# Mutating a nanobody against beta-2-glycoprotein 1

The target was beta-2-glycoprotein 1 from Acipenseroidei.

Target sequence: MNPFKKKNSVVEGVNAEYVLCICFIAETCQHLPAIPNGYTVVRQYDCKEKFEYRCHDNYILDGAVETQCEQTENQKPVCRASCVISVLRGRILYNNQKTWLHNLPERRVQHADRVAFYCKDKDRECGYPVYTQCLDGNLTIPSCYKEPSSFKYNLHYMTLPSEIQQC

Starting nanobody, numbered sequentially along the chain: QVQLQESGGGLVQAGGSLRLSCAASGRTDGIYAMAWFRQTPGKEREFVAAIILSDGRTLYADSVKGRLTISRGNAKNTVSLQMNVLKPDDTAVYYCAALRRTGGEPDEYWGQGTQVTVSS

Predicted structure:
């Protein structure tokens, strides 16, 4: 055990106001806290080892990042799943930008992301966005959305509801 | 009713060439675009090439650019696919398709397909 350790930097000429930083060599952590779809990393910060949750790829952390060795189960965060958009063809509104589904990596959006699909108002011959949200791996395609066929998409994508006059 | 008849499929050695043809019959008024798709067992049908019949404008899948060429045939509502420098990966059933519009949304029509086999 090292009862005394200064920070790496020393300000020459500064007196009496040093924060005493007592660093202890961490005990061997026998039970790292764990969460489904995630893991714990160790970071050293200001003479302390800190344990932080991370989520596996395609999940994001919902809740507190910091934890401790031997943490009890009280108030663990949750790794929330991203969503795969189940239709292949179209242009969505995502992050306030029109995005072709074939250009969206893996057709994937994150938990809590909002996405708009374009539907057509047949009476006015105009397009309008319908918002939906990714909720922990679940994203509902609006019932008014019509996925174009591969032929129409490759030939006539300019006539899609996303590309015509907005209502 | 539109009927599409593909022809020209067959067996060809790698590096060889083949020309597919497709002719539309039946209610062909209003056909404005024709296309080729292909399908291998266990996979979805893949877009290959399309042509707008009125002006000859063409569109190609990235995987076939420079080797496959779609063109209008001599007869009305006929298209061909010239296939050059063929590879074993080009082995598939090739389908002809057409879009017909007489008002409203266009209807899609498909041929029964022609087999192309490229041997190594």
């Amino acid at each position: 055990m090292n009862p005394f350790k200064k920070k790496n930097s020393v300000v020459e000429g500064v007196n009496a106001e040093y924060v005493l930083c007592i660093c202890f060599i961490a005990e061997t952590c026998q039970h790292l806290p764990a969460i489904p779809n995630g893991y714990t990393v160790v970071r050293q910060y200001d003479c302390k080892e800190k344990f932080e949750y991370r989520c596996h790829d395609n999940y994001i952390l919902d809740g507190a990042v910091e934890t401790q060795c031997e943490q009890t189960e009280n108030q663990k965060p949750v790794c929330r799943a991203s969503c795969v958009i189940s239709v292949l063809r179209g242009r969505i509104l995502y992050n306030n930008q029109k995005t072709w589904l074939h250009n969206l990596p893996e057709r994937r959006v994150q938990h809590a992301d909002r996405v708009a699909f374009y539907c057509k108002d047949k009476d006015r011959e105009c397009g309008y966005p319908v918002y939906t949200q990714c909720l922990d791996g679940n994203l509902t395609i609006p019932s008014c959305y019509k996925e174009p066929s591969s032929f129409k998409y490759n030939l006539h994508y300019m006539t899609l509801p996303s590309e015509i006059q907005q209502c | 009713q539109v009927q599409l008849q593909e022809s020209g499929g067959g067996l060809v050695q790698a590096g060889g060439s083949l020309r597919l043809s497709c002719a539309a019959s039946g209610r062909t008024d209003g056909i404005y675009a024709m296309a080729w798709f292909r399908q291998t067992p266990g996979k979805e049908r893949e877009f290959v090439a399309a042509i707008i019949l009125s002006d000859g404008r063409t569109l190609y899948a990235d995987s076939v650019k420079g080797r496959l060429t779609i063109s209008r045939g001599n007869a009305k509502n006929t298209v061909s696919l010239q296939m050059n420098v063929l590879k074993p990966d080009d082995t598939a059933v090739y389908y002809c398709a057409a879009l017909r519009r007489t008002g409203g949304e266009p209807d899609e029509y498909w041929g029964q397909g022609t087999q192309v086999t490229v041997s190594s």

All structures and changes in binding described here were computed predictions, not laboratory measurements.

## Ala97 to valine, Leu99 to alanine

Valine in place of Ala97 and alanine in place of Leu99, both in the binder's CDR3, were expected to hurt binding greatly. Both original residues lay against target Phe151, and Leu99 also touched target Lys152. The variant could not be placed reliably, perhaps because one mutation crowded the aromatic ring while the other withdrew support. The starting design remained the reference, the design on which further mutations were made and judged.

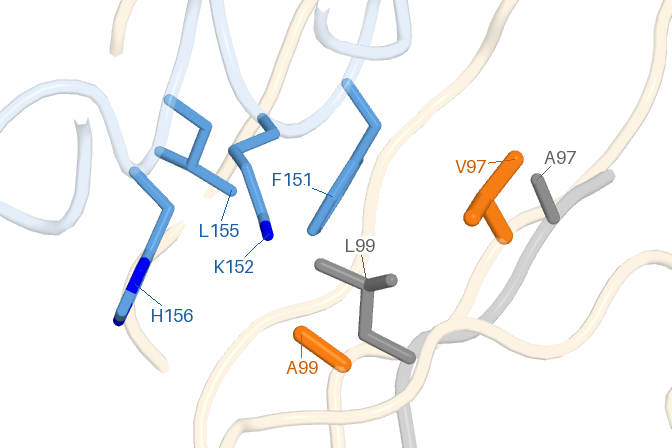
Binder mutations to Val97 and Ala99 near target Phe151 and Lys152, with old side chains gray, new ones orange and target residues blue. These views use one predicted model apiece and draw its polar contacts as dashes; only those that persist from model to model count as bonds in the text.

## Ile31 to leucine, Arg101 to tyrosine

Leucine in place of Ile31 (CDR1) and tyrosine in place of Arg101 (CDR3) were predicted to be helpful together. Position 31 made no consistent contact either way. Unlike the arginine, Tyr101 rested against target Thr159, and binder Ala33 gained contact with target Phe151. The added packing may explain the gain, though neither mutation was tested alone. This variant became the reference.

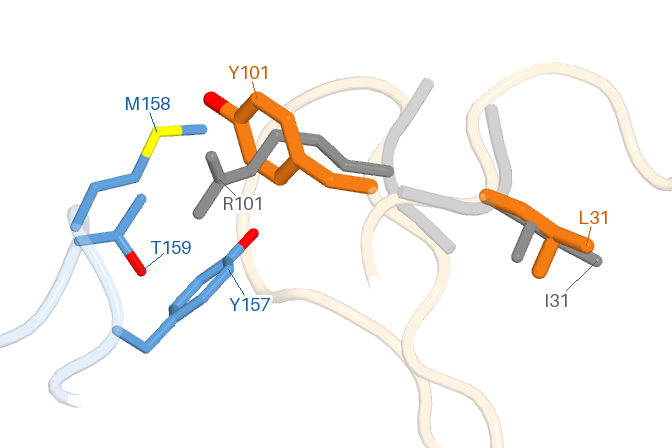
Binder mutations to Leu31 and Tyr101 with target Tyr157, Met158 and Thr159, the old binder overlaid on the new pose.

## Leu99 to valine, Glu108 to serine

With valine in place of Leu99 and serine in place of Glu108, the nanobody was far less likely to bind, by the model. Both original CDR3 residues touched target Phe151 and Lys152, and Glu108 hydrogen-bonded to target Ser149. The shorter replacements may have fallen short of these partners, but no dependable structure emerged.

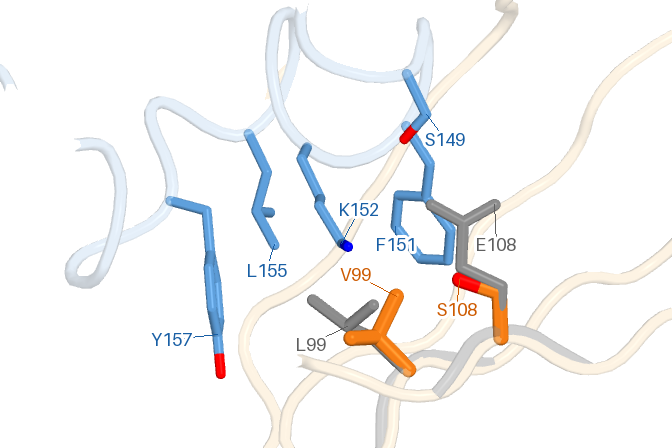
Binder mutations to Val99 and Ser108, overlaid on the reference pose near target Ser149, Phe151 and Lys152.

## Tyr32 to tryptophan, Ala98 to phenylalanine

Tryptophan in place of Tyr32 (CDR1) and phenylalanine in place of Ala98 (CDR3) were expected to hurt. Trp32 kept the tyrosine's contacts with target Leu155 and Tyr157, and position 98 still only grazed target Phe151. Binder Ala50 gained target Leu155, while binder Ala33 lost target Phe151. The larger side chains found no new partners, but the contacts did not clearly explain the decline.

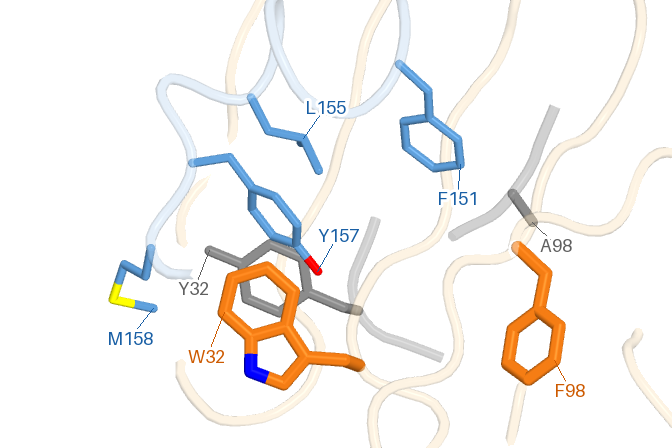
Binder mutations to Trp32 and Phe98 near target Phe151, Leu155 and Tyr157.

## Ala97 and Leu99 to valine

Valine in place of both Ala97 and Leu99 was predicted to be very harmful, leaving the binding pose uncertain. Keeping more bulk than alanine at position 99 thus did not rescue Val97. Valine branches close to the backbone, which may fit poorly around target Phe151.

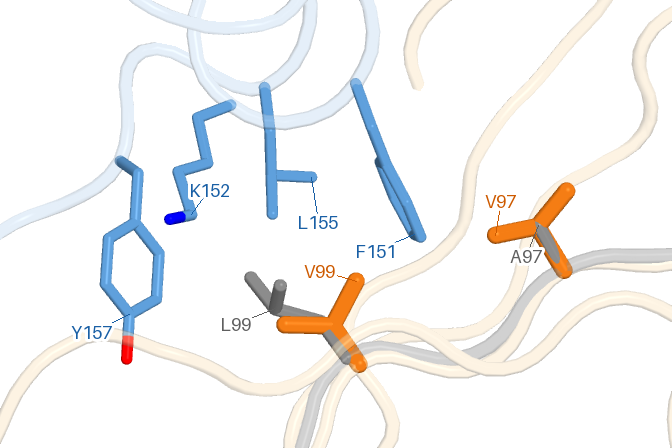
Binder mutations to Val97 and Val99, overlaid on the reference pose near target Phe151 and Lys152.

## Tyr101 to arginine, Glu108 to methionine

Arginine in place of Tyr101 and methionine in place of Glu108 were expected to hurt severely. No reliable complex was modelled. Methionine is about as long as glutamate but lacks its carboxylate, so losing the hydrogen bond to target Ser149 was one plausible cause. The ring that met target Thr159 was also gone.

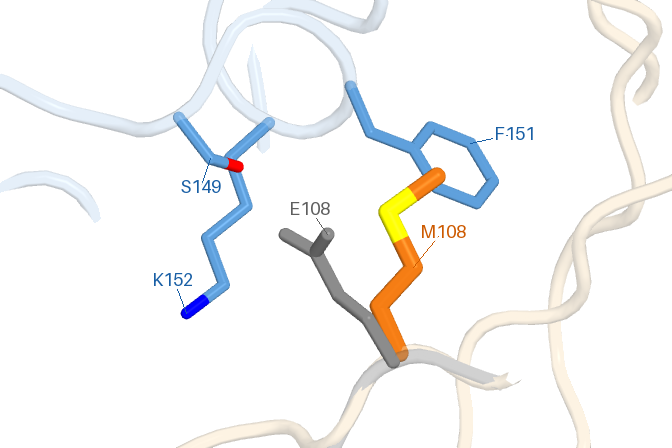
The binder mutation to Met108, overlaid on the reference pose near target Ser149, Phe151 and Lys152.

## Tyr32 to asparagine, Ala33 to aspartate, Leu99 to tyrosine

Asparagine in place of Tyr32, aspartate in place of Ala33 and tyrosine in place of Leu99 made binding much less likely, by the model. Between them, the original residues covered target Phe151, Leu155 and Tyr157. A charge beside this hydrophobic patch, or a bulky ring at position 99, could be costly, although the pose was too uncertain to tell.

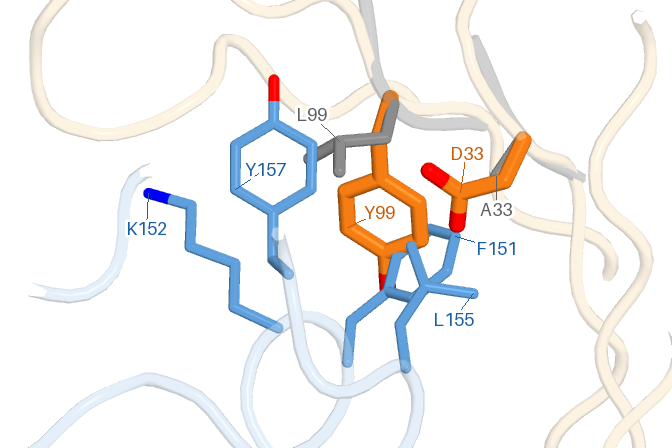
Binder mutations to Asp33 and Tyr99, overlaid on the reference pose near target Phe151 and Leu155.

## Ala33 to aspartate, Ile52 to phenylalanine, Ala97 to methionine

Aspartate in place of Ala33, phenylalanine in place of Ile52 (CDR2) and methionine in place of Ala97 were predicted to be highly harmful. Both alanines had touched target Phe151, and Ile52 had touched target Leu155. The variant had no trustworthy pose, possibly owing to buried charge, crowding or both.

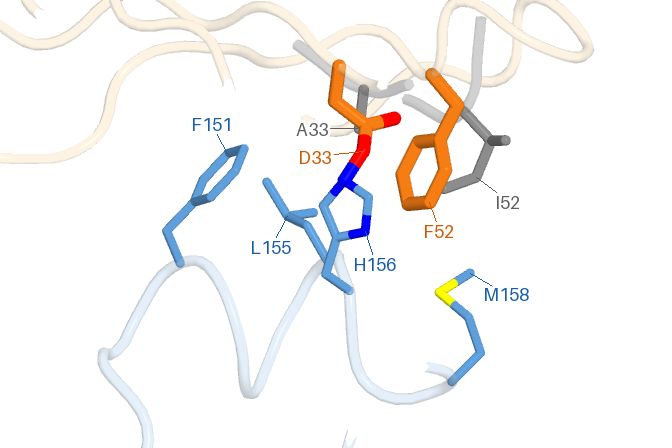
Binder mutations to Asp33 and Phe52 near target Phe151 and Leu155.

## Tyr32 and Ala33 to valine, Ile52 to methionine

Valine in place of both Tyr32 and Ala33, with methionine in place of Ile52, was expected to hurt greatly. All three original residues contacted target Leu155, and their replacements gave no convincing complex. Since the new side chains were all nonpolar, shape probably mattered here as well as hydrophobicity.

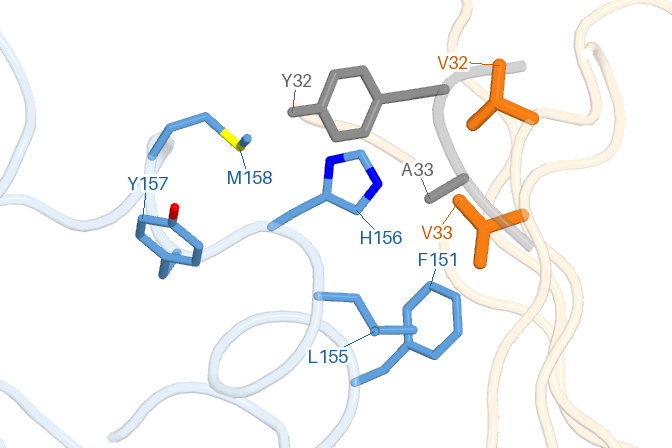
Binder mutations to Val32 and Val33 near target Phe151, Leu155 and Tyr157.

## Tyr101 to arginine, Thr102 to aspartate, Gly104 to valine

Arginine in place of Tyr101, aspartate in place of Thr102 and valine in place of Gly104 were predicted to be harmless, with no clear gain. Position 101 lost target Thr159, Val104 gained target Glu125, and position 102 still lacked a steady partner. These CDR3 changes may have cancelled out. The tolerance of Arg101 also suggested that Met108 had driven the earlier loss when those two were paired. The reference was unchanged.

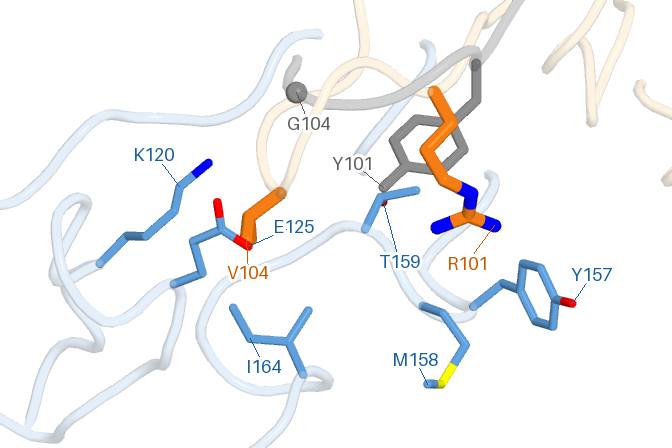
Binder mutations to Arg101 and Val104 near target Glu125 and Thr159.

## Tyr32 to serine, Tyr101 to lysine, Pro106 to tyrosine

Serine in place of Tyr32, lysine in place of Tyr101 and tyrosine in place of Pro106 made binding more likely, by the model. Lys101 formed a salt bridge with target Glu125. Tyr106 kept the backbone hydrogen bond to target Lys152 but lay against target Met158 and Thr159, whereas proline had leaned on target Lys152 and Tyr157. Ser32 gave up the tyrosine's packing and only brushed target Met158.

Elsewhere, target Lys120 exchanged a salt bridge with binder Glu105 for a backbone hydrogen bond with binder Gly104, and binder Ala33 lost target Phe151. The new charge pair and broad aromatic surface plausibly outweighed the losses. All three mutations entered the reference.

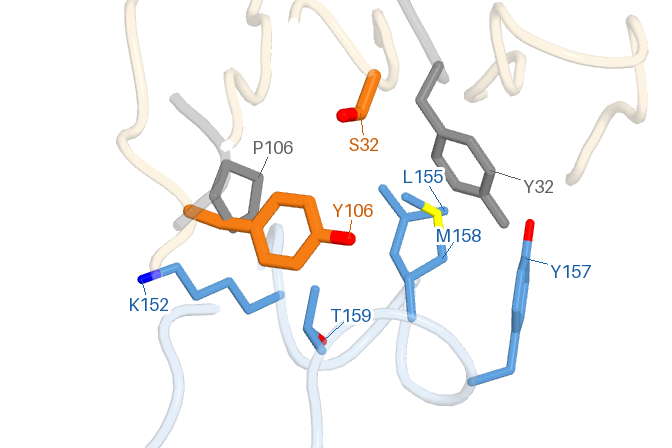
Binder mutations to Ser32 and Tyr106 near target Lys152, Met158 and Thr159.

## Leu59 to valine, Ala97 to leucine

Valine in place of Leu59 (CDR2) and leucine in place of Ala97 were predicted to be very harmful. The nanobody shifted, separating binder positions 59, 97 and 57 from target Leu155, Phe151 and Tyr157, respectively. Every enlargement of Ala97 had accompanied a large loss, suggesting little room there, though none was tested alone.

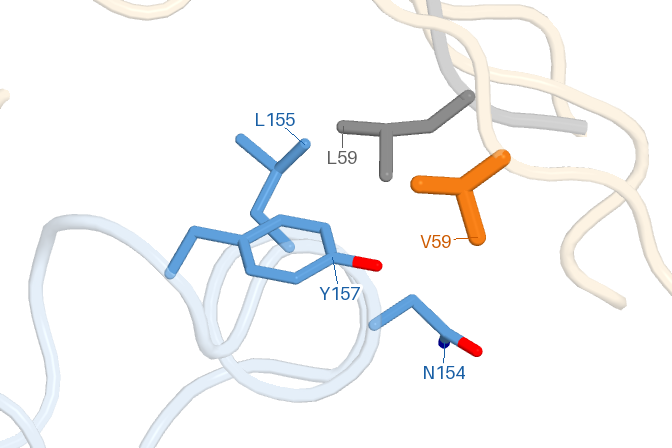
The binder mutation to Val59 near target Asn154, Leu155 and Tyr157.

## Gly104 to valine, Tyr106 to proline

Valine in place of Gly104 and proline in place of Tyr106 were expected to hurt. The pose moved, position 104 lost its backbone hydrogen bond to target Lys120, and position 106 left target Met158 and Thr159. Older contacts returned, including binder Glu105's salt bridge to target Lys120, but apparently did not compensate.

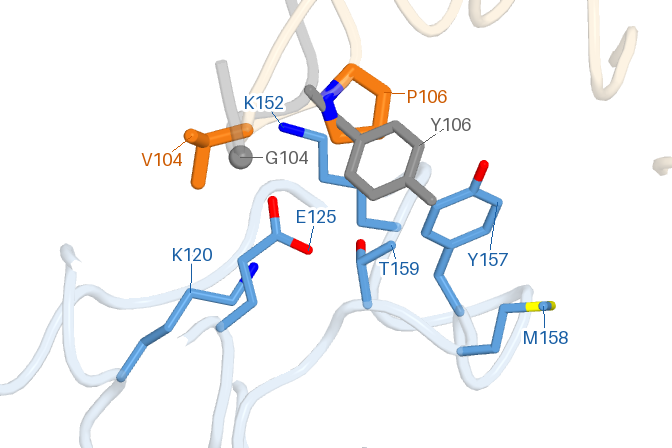
Binder mutations to Val104 and Pro106 near target Lys120, Lys152 and Met158.

## Ala50 to serine, Glu105 to proline

With serine in place of Ala50 (CDR2) and proline in place of Glu105 (CDR3), binding was far less likely, by the model. Ala50 had skimmed target Leu155, and Glu105 had rested against target Lys122. Proline removes the charge and restricts the backbone, so it may have distorted the loop, but there was no reliable structure to check.

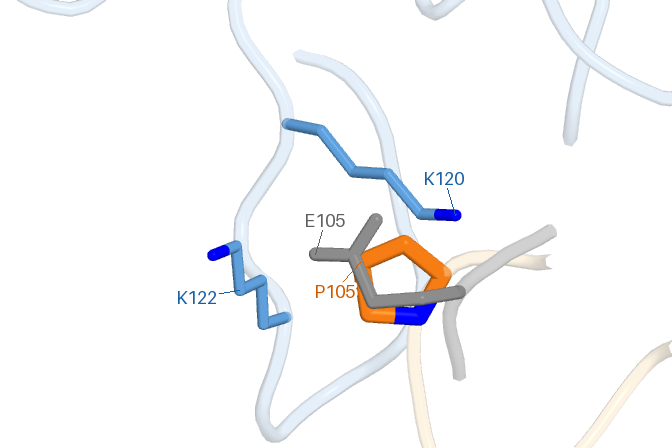
The binder mutation to Pro105, overlaid on the reference pose near target Lys120 and Lys122.

## Leu99 to isoleucine, Tyr106 to aspartate

Isoleucine in place of Leu99 and aspartate in place of Tyr106 were predicted to be harmful. Ile99 retained target Phe151 and Lys152 while trading target Leu155 for Tyr157. Asp106 kept the backbone bond and added a hydrogen bond to target Tyr157, but lost target Met158 and Thr159. The polar contact may have been worth less than the ring's packing.

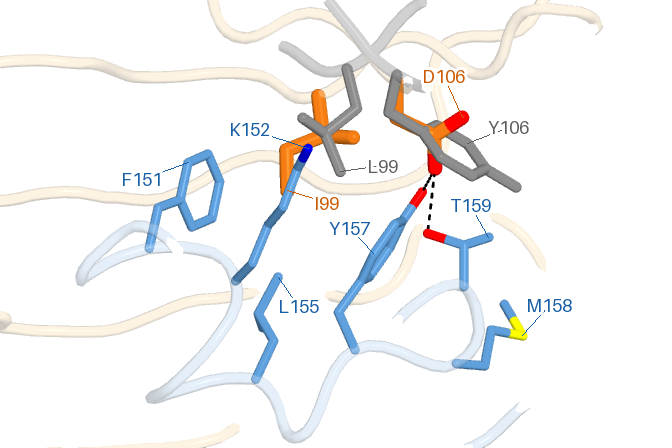
Binder mutations to Ile99 and Asp106 near target Phe151, Lys152 and Tyr157.

## Ile52 to arginine, Gly104 to lysine

Arginine in place of Ile52 and lysine in place of Gly104 were expected to hurt badly. Position 52 moved from target Tyr157 to Met158, and position 104 lost its backbone bond to target Lys120. Glycine's flexibility may have enabled that bond, and another positive charge could be unwelcome beside a lysine.

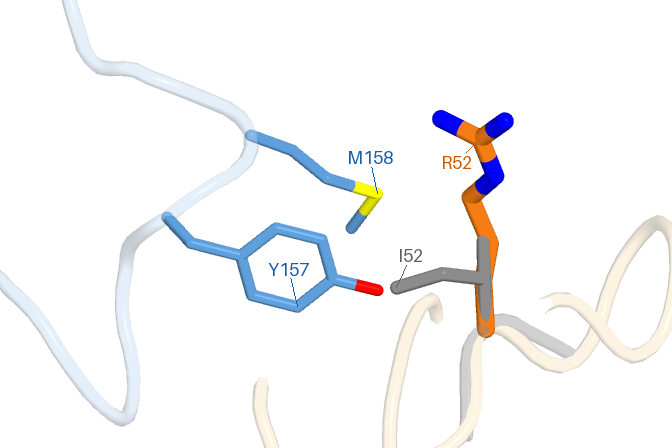
The binder mutation to Arg52 near target Tyr157 and Met158, the old binder overlaid on the new pose.

## Leu59 to alanine, Glu108 to phenylalanine

Alanine in place of Leu59 and phenylalanine in place of Glu108 made binding much less likely, by the model, and left the pose unresolved. Alanine offers less surface to target Leu155, and phenylalanine's side chain cannot replace the hydrogen bond to target Ser149. Either could have contributed.

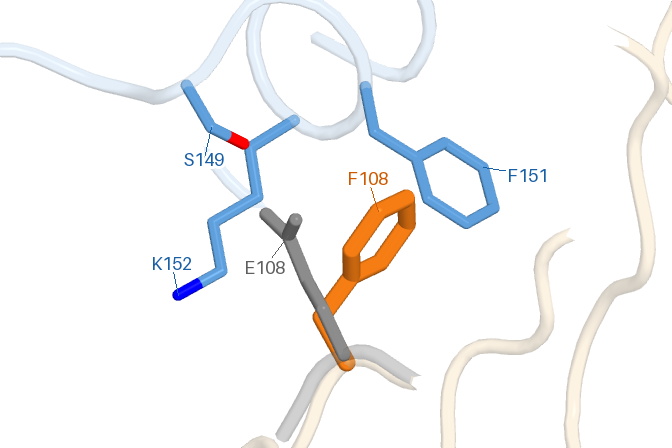
The binder mutation to Phe108, overlaid on the reference pose near target Ser149 and Phe151.

## Ile52 to valine, Gly103 to lysine

Valine in place of Ile52 and lysine in place of Gly103 were predicted to be helpful. Val52 exchanged packing against target Tyr157 for light touches on target Leu155, Tyr157 and Met158. Position 103 went from grazing target Glu125 to grazing target Asp123. Lysine may suit that acidic neighbourhood, but such faint contacts did not establish a cause. Both mutations were kept.

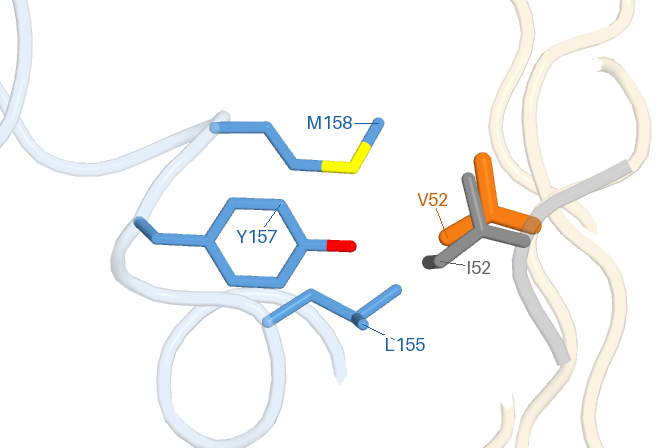
The binder mutation to Val52 near target Leu155, Tyr157 and Met158.

## The final design and what the target wants

The last variant was the best overall, carrying Leu31, Ser32, Val52, Lys101, Lys103 and Tyr106. By the model, it was far more likely to bind than the starting nanobody, with moderate confidence in its interface.

Final sequence: QVQLQESGGGLVQAGGSLRLSCAASGRTDGLSAMAWFRQTPGKEREFVAAIVLSDGRTLYADSVKGRLTISRGNAKNTVSLQMNVLKPDDTAVYYCAALRKTKGEYDEYWGQGTQVTVSS

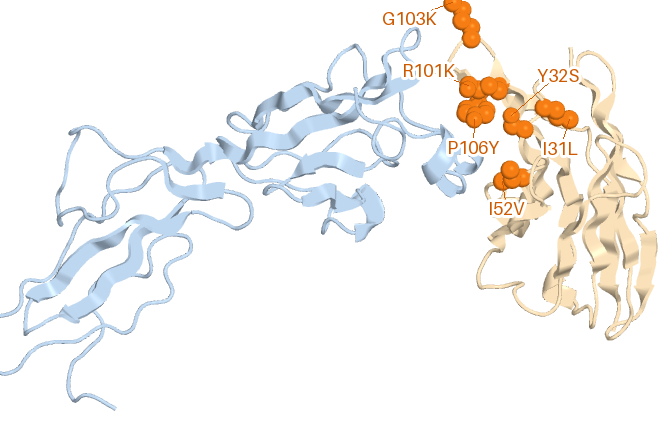
The final complex, with the target pale blue, the binder pale orange and side chains that differ from the start as orange spheres.

The predictions favored a snug nonpolar pocket around target Phe151, built from binder Ala35, Phe37, a small Ala97 and Leu99, with Glu108 alongside hydrogen-bonding to target Ser149. Binder Phe47 and Leu59 covered target Asn154, while binder Ala50 and Arg57 met target Leu155 and Tyr157, respectively.

In CDR3, they favored lysine at 101 opposite target Glu125, glycine at 104 for the backbone bond to target Lys120, glutamate at 105 opposite target Lys122, and an aromatic ring at 106 against target Met158 and Thr159. Binder Val52 and Lys103 were favored as a pair.

They disfavored variants that enlarged binder Ala33 or Ala97, shortened Leu59, replaced Leu99 or Glu108, or put a long or bulky side chain at 52 or proline at 105. Because mutations always came in groups, each single-position preference remained an inference.